# Antibody Fv designs against a Nitrospinota glutaredoxin domain

The target is a glutaredoxin domain-containing protein from Nitrospinota.

Target sequence: MTINIEILTKKDCCLCDDAKAIVERVLPDYHATLTLTDIESDPVLFESYKKRIPVVRINGEESFVYKTHETTLRKKLDKLV

Starting Fv, with heavy (HC) and light (LC) chains each numbered sequentially: VH: QVQLVQSGAEVKKPGASVKVSCKASGYTLTKRSFHWVRQAPGQGLEYMGWISLKDGGTNYAQKFQGRVTMTRDTSISTVYMEVRRLRSDDTAVYYCATNYGRRDVWGQGTLVTVSS VL: DIVMTQSPSSLSASVGDRVTITCRASQNIYKNLHWYQHEPGKAPKLLIYAASKLEGGVTSRFSGSGSGTDFTLTISTLQPEDFATYYCLQGYLMPPTFGGGTKVDIK

Predicted starting complex, target first:
Amino acid sequence: MTINIEILTKKDCCLCDDAKAIVERVLPDYHATLTLTDIESDPVLFESYKKRIPVVRINGEESFVYKTHETTLRKKLDKLV
Amino acid sequence: QVQLVQSGAEVKKPGASVKVSCKASGYTLTKRSFHWVRQAPGQGLEYMGWISLKDGGTNYAQKFQGRVTMTRDTSISTVYMEVRRLRSDDTAVYYCATNYGRRDVWGQGTLVTVSS
Amino acid sequence: DIVMTQSPSSLSASVGDRVTITCRASQNIYKNLHWYQHEPGKAPKLLIYAASKLEGGVTSRFSGSGSGTDFTLTISTLQPEDFATYYCLQGYLMPPTFGGGTKVDIK
């Protein structure tokens, strides 16, 4: 089974789309699964994150907020394998 | 070099709960997620969710949200999966699994039988 | 959830045959498709990860191909030890989902 990468996201979010694209490019090189969490699906989640997205988590630990960097992401994932 | 050893088979009545353990041995604690998968008799494999051994964070497949609780005890490198309000269709072999190094590692499986 | 449609659900083949099993995902999963072998009474065993990469210690008789929505597992020369059920798993989006399985009976 696999590393989990979670993105806290919402619709109409350019930075969220950018983060998703970077993670999708990286996923095939690792045993990793993407979880997309729509913050608009839960009012509590929305209030907590509406000004703080995207958030990228790796196995539950926050790794990026706003901007995701492919080289840094790969370095973090390399430590898990 | 990681081995996952699960607790033994259990027989339960409908409405009861079961808690299955999965101990990682031969390895020091890391930031790994541990997954639970089950297989009912005559059925395929079904993903249930994961738990982080380090910080206890969880993510459950929607079907199991509200009935399944995963916990851990870092002092003994063990994760637990509990199913409440058991039904006969919860009869299955339950597996824990993780990825360590470049290897996919699975526990031996735990048969849980729910019968009246 | 991403639905994985696996076919055939079962097949019978002779030792030495070339066996092909397919999976179709309900949406693009890129190359995030894994193949497992499962014998009753044993833990599932990973054969192929990321559509086409052979897991360490797995015989090269197994190969995988595909991307996007259509994926194939091939056993080049079926052996008696290949009697098992085979599952695809999408590992792209949570929750990971298995195909329905393909039971391979060796005649």

All structures and binding outcomes here are predictions from modeled interfaces, and none was measured.

## Design 1

The swap was LC leucine 93 to isoleucine. In the starting design, which served as the first template, this CDR-L3 leucine packed against target Leu34 and Leu36.

The variant was expected to be a weaker binder. It had no reliable pose, so its contacts could not be read. Isoleucine is just as hydrophobic but branches closer to the backbone, which may have suited the loop poorly.

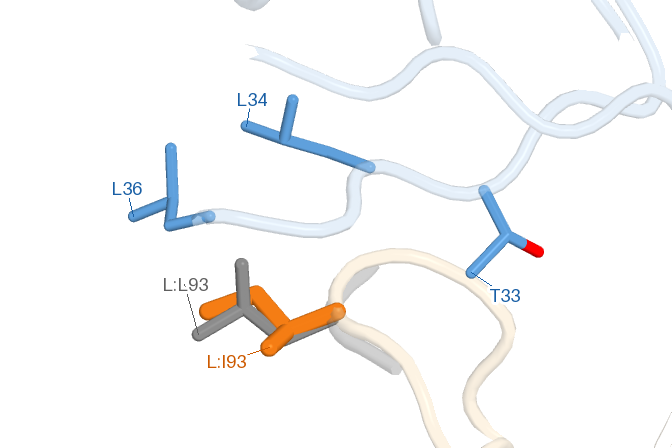
LC leucine 93 to isoleucine, overlaid on the template's pose near target Thr33, Leu34 and Leu36, with the old side chain gray, the new one orange and target residues blue. These views use one predicted model apiece and draw its polar contacts as dashes; a bond that most other predictions lack is treated as absent in the text.

## Design 2

HC threonine 98 to valine was paired with LC lysine 53 to tryptophan. The threonine had grazed target Met1, and the lysine had brushed target Pro28 and Asp29.

The prediction was essentially unchanged, and the template stayed. Neither new residue kept a consistent contact, although LC Tyr36 gained a hydrogen bond to the target Met1 backbone. The added hydrophobic surface apparently found nothing to cover.

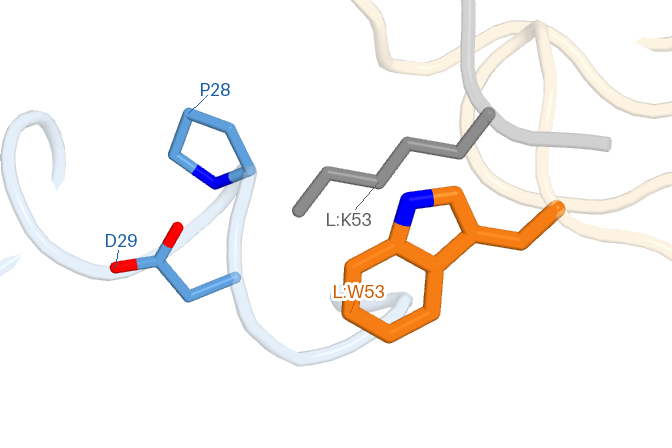
LC lysine 53 to tryptophan, with target Pro28 and Asp29.

## Design 3

This design combined HC asparagine 99 to leucine with LC tyrosine 30 to tryptophan. The asparagine had lightly touched target Met1 and His31, and the tyrosine had just reached target Glu24.

It ranked lower and was dropped. No dependable pose emerged, and the faint original contacts did not explain the loss.

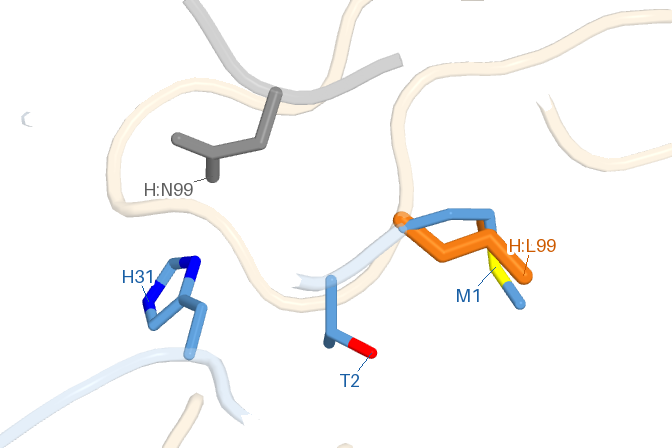
HC asparagine 99 to leucine, overlaid on the template's pose near target Met1, Thr2 and His31.

## Design 4

Two CDR-L3 swaps were made, LC leucine 89 to glycine and LC proline 96 to glycine. The leucine had packed on target Met1, while the proline had skimmed target Thr33.

The pair came out behind in the prediction, with an uncertain pose. Removing the leucine probably opened a gap beside the methionine, and the glycines may also have loosened the loop.

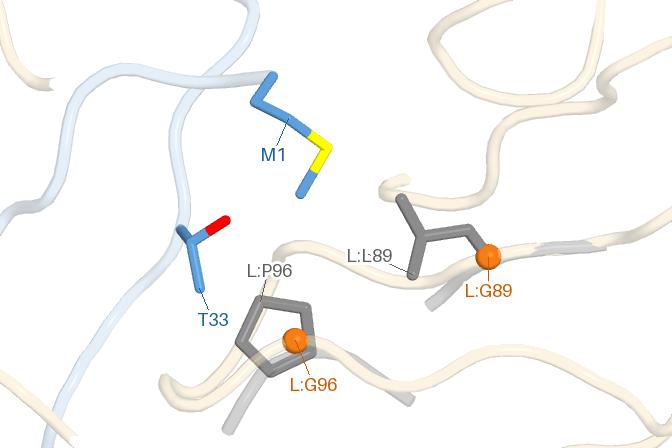
LC leucine 89 to glycine and proline 96 to glycine, overlaid on the template's pose near target Met1 and Thr33.

## Design 5

The swap was HC asparagine 59 to serine, in CDR-H2. The asparagine had only a marginal contact with target Thr35.

This was expected to hurt, and the template was kept. The model could not place the variant with confidence. So slight a contact did not account for the result.

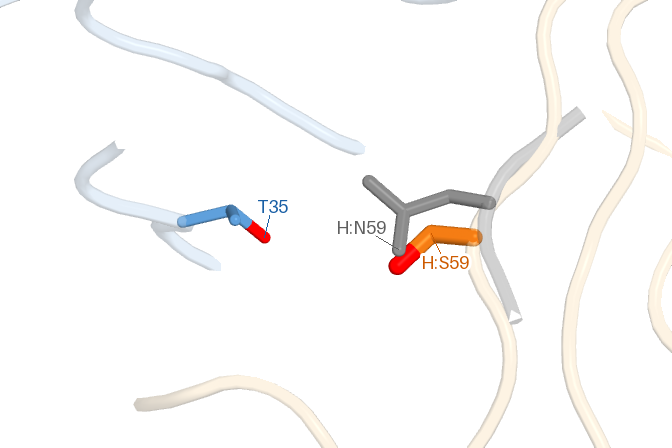
HC asparagine 59 to serine, with target Thr35.

## Design 6

LC tyrosine 49 to asparagine came with LC glycine 91 to asparagine. The framework tyrosine had packed on target His31, and the glycine's backbone had hydrogen-bonded to target Thr33.

The design ranked below the template and had no trustworthy pose. Lost aromatic packing could have been responsible, as could a new side chain where CDR-L3 ran close to the target.

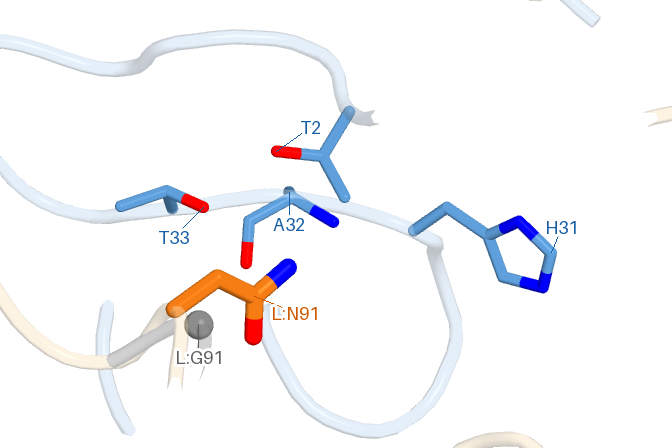
LC glycine 91 to asparagine, overlaid on the template's pose near target Thr2, His31, Ala32 and Thr33.

## Design 7

In CDR-H1, the swap was HC serine 33 to threonine. The serine had formed a hydrogen bond with target Asn59.

The two designs ranked about level, so serine stayed. Threonine only brushed target Asn4 and Asn59. Losing the hydrogen bond at no clear cost suggested that it contributed little in this template.

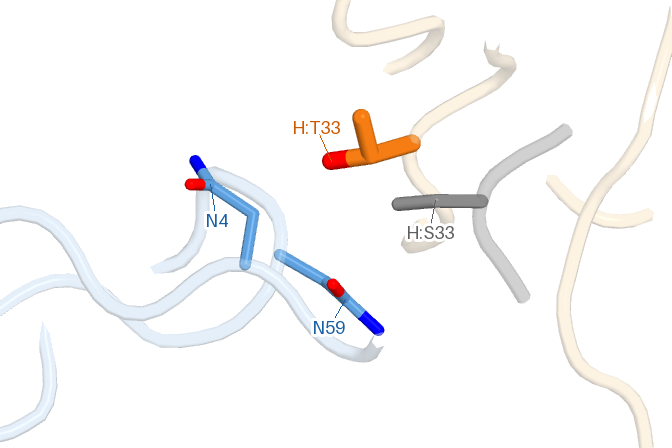
HC serine 33 to threonine, with target Asn4 and Asn59.

## Design 8

The swaps were HC glycine 101 to leucine and LC tyrosine 92 to serine. The glycine had grazed target Val81. The tyrosine had hydrogen-bonded to target Glu24, packed on Glu24 and Leu27, and paired backbone to backbone with target Leu34.

A weaker binder was expected, and no firm pose was found. Serine is too short to reach across the target helix as tyrosine did, which made it a likely cause. The leucine could also have crowded CDR-H3.

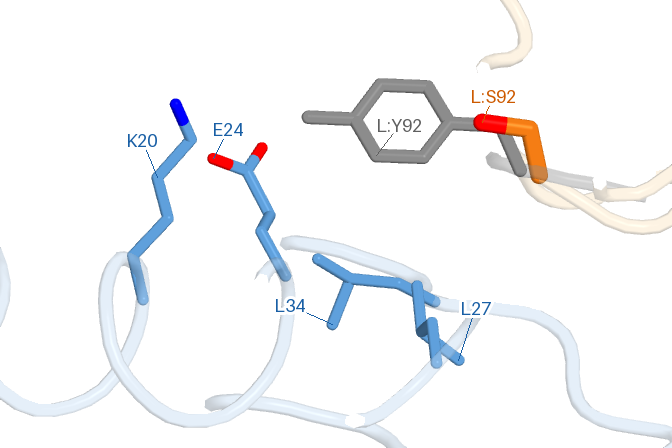
LC tyrosine 92 to serine, with target Lys20, Glu24, Leu27 and Leu34.

## Design 9

The swap was HC aspartate 55 to asparagine, in CDR-H2. The aspartate had made glancing contact with target Gly60.

This design came out ahead in the prediction and became the template. HC Asn55 hydrogen-bonded to the Gly60 backbone, and HC Arg102 gained a bond to the backbone of target Asp29. Unlike aspartate, asparagine can donate a hydrogen bond to a carbonyl. Removing a negative charge near target Glu61 may also have helped.

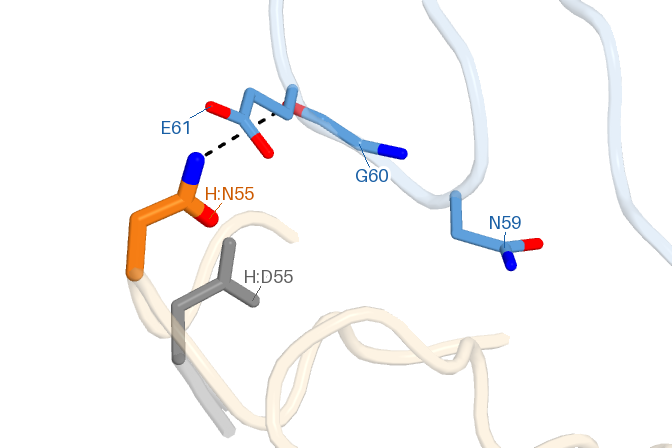
HC aspartate 55 to asparagine, with target Asn59, Gly60 and Glu61.

## Design 10

HC aspartate 104 to glutamate was combined with LC leucine 93 to threonine. In the template, the aspartate hydrogen-bonded to the target Met1 backbone and the leucine packed on target Leu36.

The combination ranked lower and was discarded. Glutamate only grazed Met1, and threonine only grazed target Thr33 and Leu34. HC Ala97 lost its packing on Met1, while HC Lys31 and Ser52 lost hydrogen bonds to target Asn59. The longer acid may have overshot its partner, and threonine probably lacked leucine's reach.

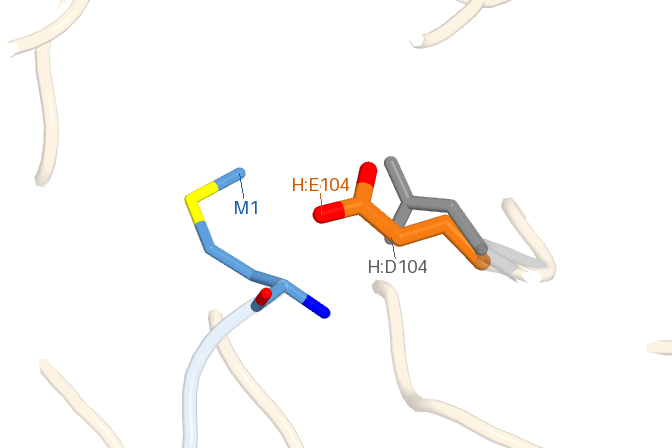
HC aspartate 104 to glutamate near target Met1, with the template overlaid on the variant's pose.

## Design 11

This design carried LC tyrosine 49 to arginine and LC leucine 93 to serine. The tyrosine had no consistent contact in this template, and the leucine packed on target Leu36.

Together the swaps were expected to hurt, and neither was kept. Arginine just reached target Asp29, whose backbone lost its bond to HC Arg102. Serine brushed target Thr33 and Leu34 without packing on Leu36. With the isoleucine and threonine variants, this suggested that LC position 93 depended on leucine's shape, though only isoleucine was tried alone.

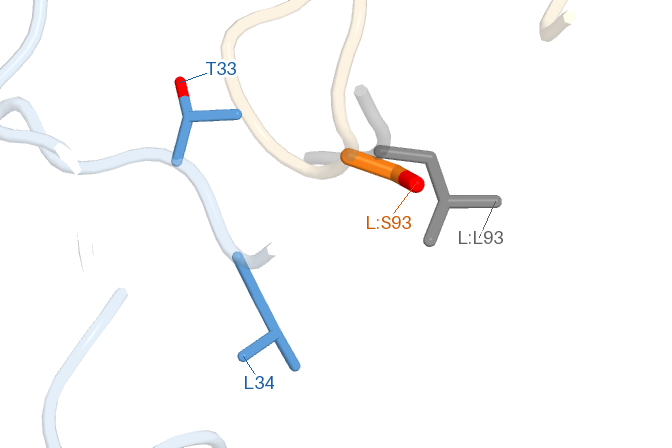
LC leucine 93 to serine near target Thr33 and Leu34, with the template overlaid on the variant's pose.

## Design 12

The swaps were HC histidine 35 to asparagine and LC glutamate 55 to proline. The histidine had packed on target Met1, and the glutamate had no stable contact with the target.

The design was expected to be a much stronger binder and took over as the template. HC Asn35 still packed on Met1 and added hydrogen bonds to target Asn4 and the Thr2 backbone. The proline stayed out of steady contact, but LC His34 and Tyr36 both gained hydrogen bonds to target His31. The smaller amide may have let the target's N-terminus settle between the chains, although an indirect effect of the proline could not be excluded.

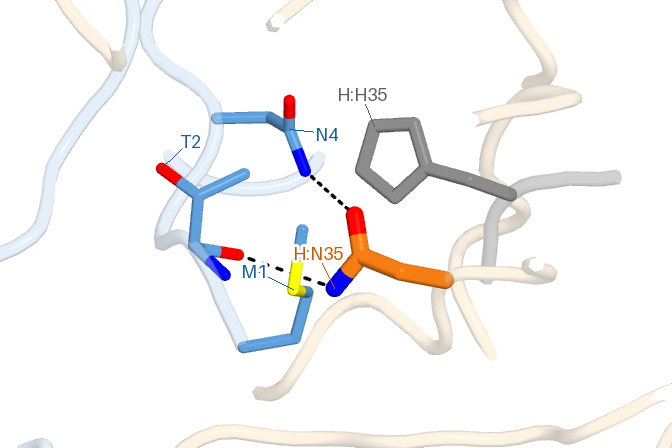
HC histidine 35 to asparagine, with target Met1, Thr2 and Asn4.

## Design 13

The swap was LC methionine 94 to alanine. The methionine had packed on target Thr35 and formed a backbone-to-backbone hydrogen bond with target Leu34.

Alanine came out behind in the prediction, so methionine stayed. Both contacts survived, and HC Lys54 gained packing on target Glu61. The contacts therefore offered no clear explanation, though alanine presumably covered less of Thr35.

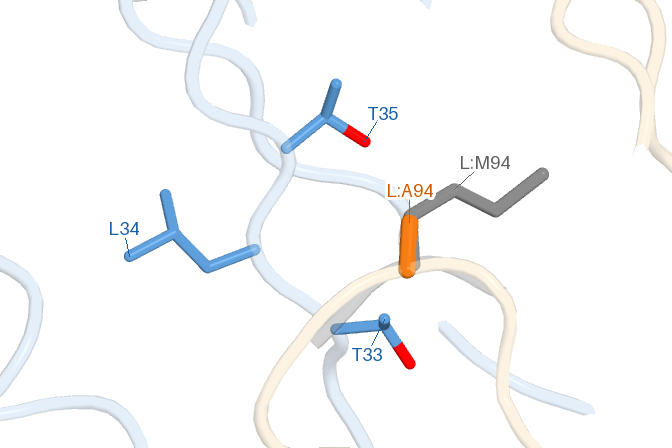
LC methionine 94 to alanine, with target Thr33, Leu34 and Thr35.

## Design 14

LC glycine 91 to alanine was made together with LC methionine 94 to alanine. The glycine's backbone had bonded to target Thr33, while the methionine had contacted target Leu34 and Thr35.

The design ranked lower, leaving the template in place. LC Ala94 kept those contacts, but LC Ala91 packed on Thr33 in place of the hydrogen bond. Some packing appeared elsewhere, while HC Thr98, LC Asn32 and LC His34 lost contacts with target Met1, Leu27 and His31, respectively. The added methyl may have shifted the target, but the position 94 swap was already expected to hurt alone.

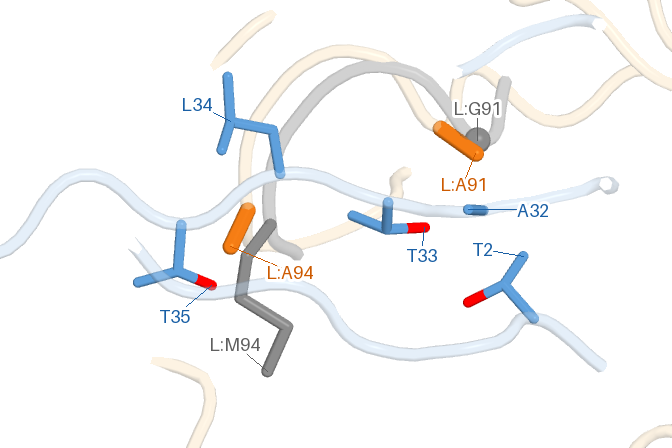
LC methionine 94 to alanine and glycine 91 to alanine, with target Thr33, Leu34 and Thr35.

## Design 15

HC serine 33 to asparagine was paired with LC leucine 89 to phenylalanine. The serine had hydrogen-bonded to target Asn4 and Asn59 and packed on the latter. The leucine had packed on target Met1.

This pair ranked higher and became the template. HC Asn33 kept the contacts with target Asn59, and LC Phe89 packed on both Met1 and target His31. LC Phe98 also reached Met1, and LC Asn32 and Ala50 met target Pro28. The heavy chain gave up its hydrogen bonds to target Asn4 and some contacts with the Asn59–Gly60 loop. Fuller packing by the aromatic ring plausibly outweighed these losses, though neither swap was tested alone.

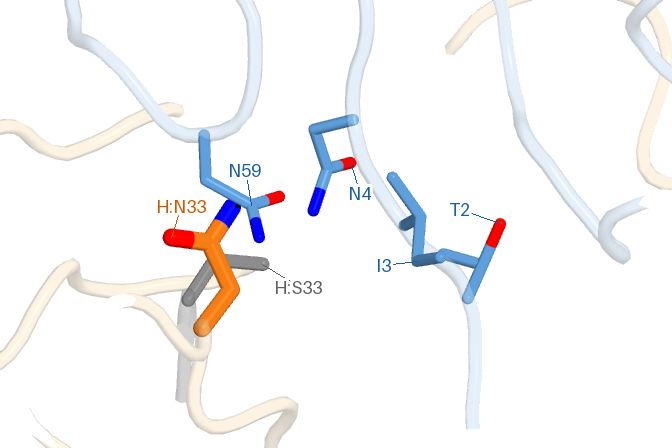
HC serine 33 to asparagine, with target Thr2, Ile3, Asn4 and Asn59.

## Design 16

The swaps were HC asparagine 35 to histidine and LC glycine 91 to alanine. The asparagine had packed on target Met1 and bonded to the Thr2 backbone. The glycine's backbone had bonded to target Thr33.

The design fell far behind in the prediction and was not kept. Both positions retained their contacts, and histidine added packing on Thr2. Despite some gains elsewhere, HC Thr98 lost its backbone bond to Met1, LC Tyr36 its bond to target His31, and HC Trp50 its packing on target Asn59. The size of the drop mirrored the gain in design 12 and pointed toward the histidine, but the alanine may have shared the cost.

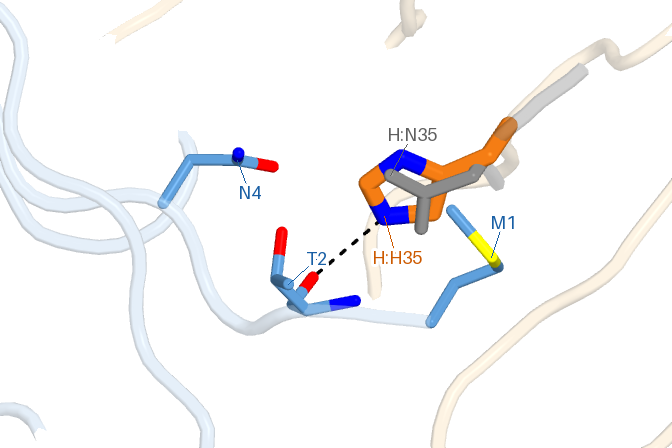
HC asparagine 35 to histidine, with target Met1, Thr2 and Asn4.

## Design 17

HC asparagine 33 to serine came with LC asparagine 32 to leucine. The HC asparagine had bonded to and packed on target Asn59, and the LC asparagine had packed on target Pro28.

The result was expected to be a weaker binder, and the template stood. Serine's return came with the heavy chain contacts that design 15 had given up, and leucine packed on target Leu27. However, HC Arg102, LC Phe89 and LC Gly91 lost contacts with target Asp29, His31 and Thr33, respectively. That stretch may have mattered more than the bonds regained at target Asn4.

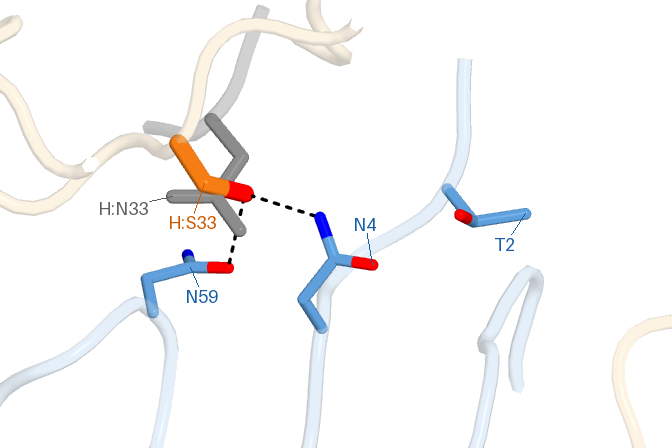
HC asparagine 33 to serine, with target Thr2, Asn4 and Asn59.

## What the predictions favored

Design 15 was the best overall, ranking far above the start with a confidently modeled interface. It carried HC serine 33 to asparagine, histidine 35 to asparagine and aspartate 55 to asparagine, plus LC glutamate 55 to proline and leucine 89 to phenylalanine.

Final sequence: VH: QVQLVQSGAEVKKPGASVKVSCKASGYTLTKRNFNWVRQAPGQGLEYMGWISLKNGGTNYAQKFQGRVTMTRDTSISTVYMEVRRLRSDDTAVYYCATNYGRRDVWGQGTLVTVSS VL: DIVMTQSPSSLSASVGDRVTITCRASQNIYKNLHWYQHEPGKAPKLLIYAASKLPGGVTSRFSGSGSGTDFTLTISTLQPEDFATYYCFQGYLMPPTFGGGTKVDIK

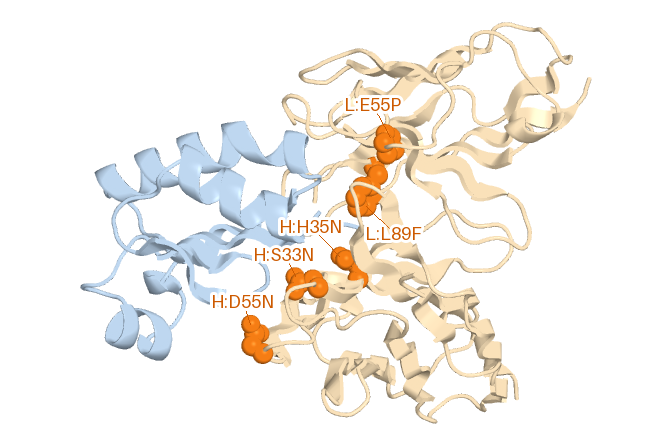
The final complex, with the target pale blue, the binder pale orange and side chains that differ from the start shown as orange spheres.

The predictions favored enclosing target Met1 between the chains. HC Val37, Tyr47, Ala97 and Trp106 and LC Phe89 and Phe98 supplied hydrophobic packing, while short polar residues, HC Asn35 and Asp104, bonded to the N-terminal backbone. Nearby, target His31 sat against LC His34, Leu46 and Phe89 and bonded to LC Tyr36.

Along the target's Thr33–Thr35 strand, they favored keeping CDR-L3 positions 91 to 94: a compact glycine, a tyrosine reaching target Glu24 and Leu27, then hydrophobic leucine and methionine. Around target Asn59 and Gly60, neutral polar residues suited HC positions 33 and 55, although the Asn55 bond was not evident in the final model. Basic HC Lys54 and LC Lys53 formed salt bridges with target Glu61 and Asp29, respectively.

The predictions argued against isoleucine at LC 93, alanine at LC 94 and serine at HC 59. On the less certain evidence of paired swaps, they also disfavored small side chains at LC 89, 92 and 93, any side chain at LC 91, histidine at HC 35 and a longer acid at HC 104.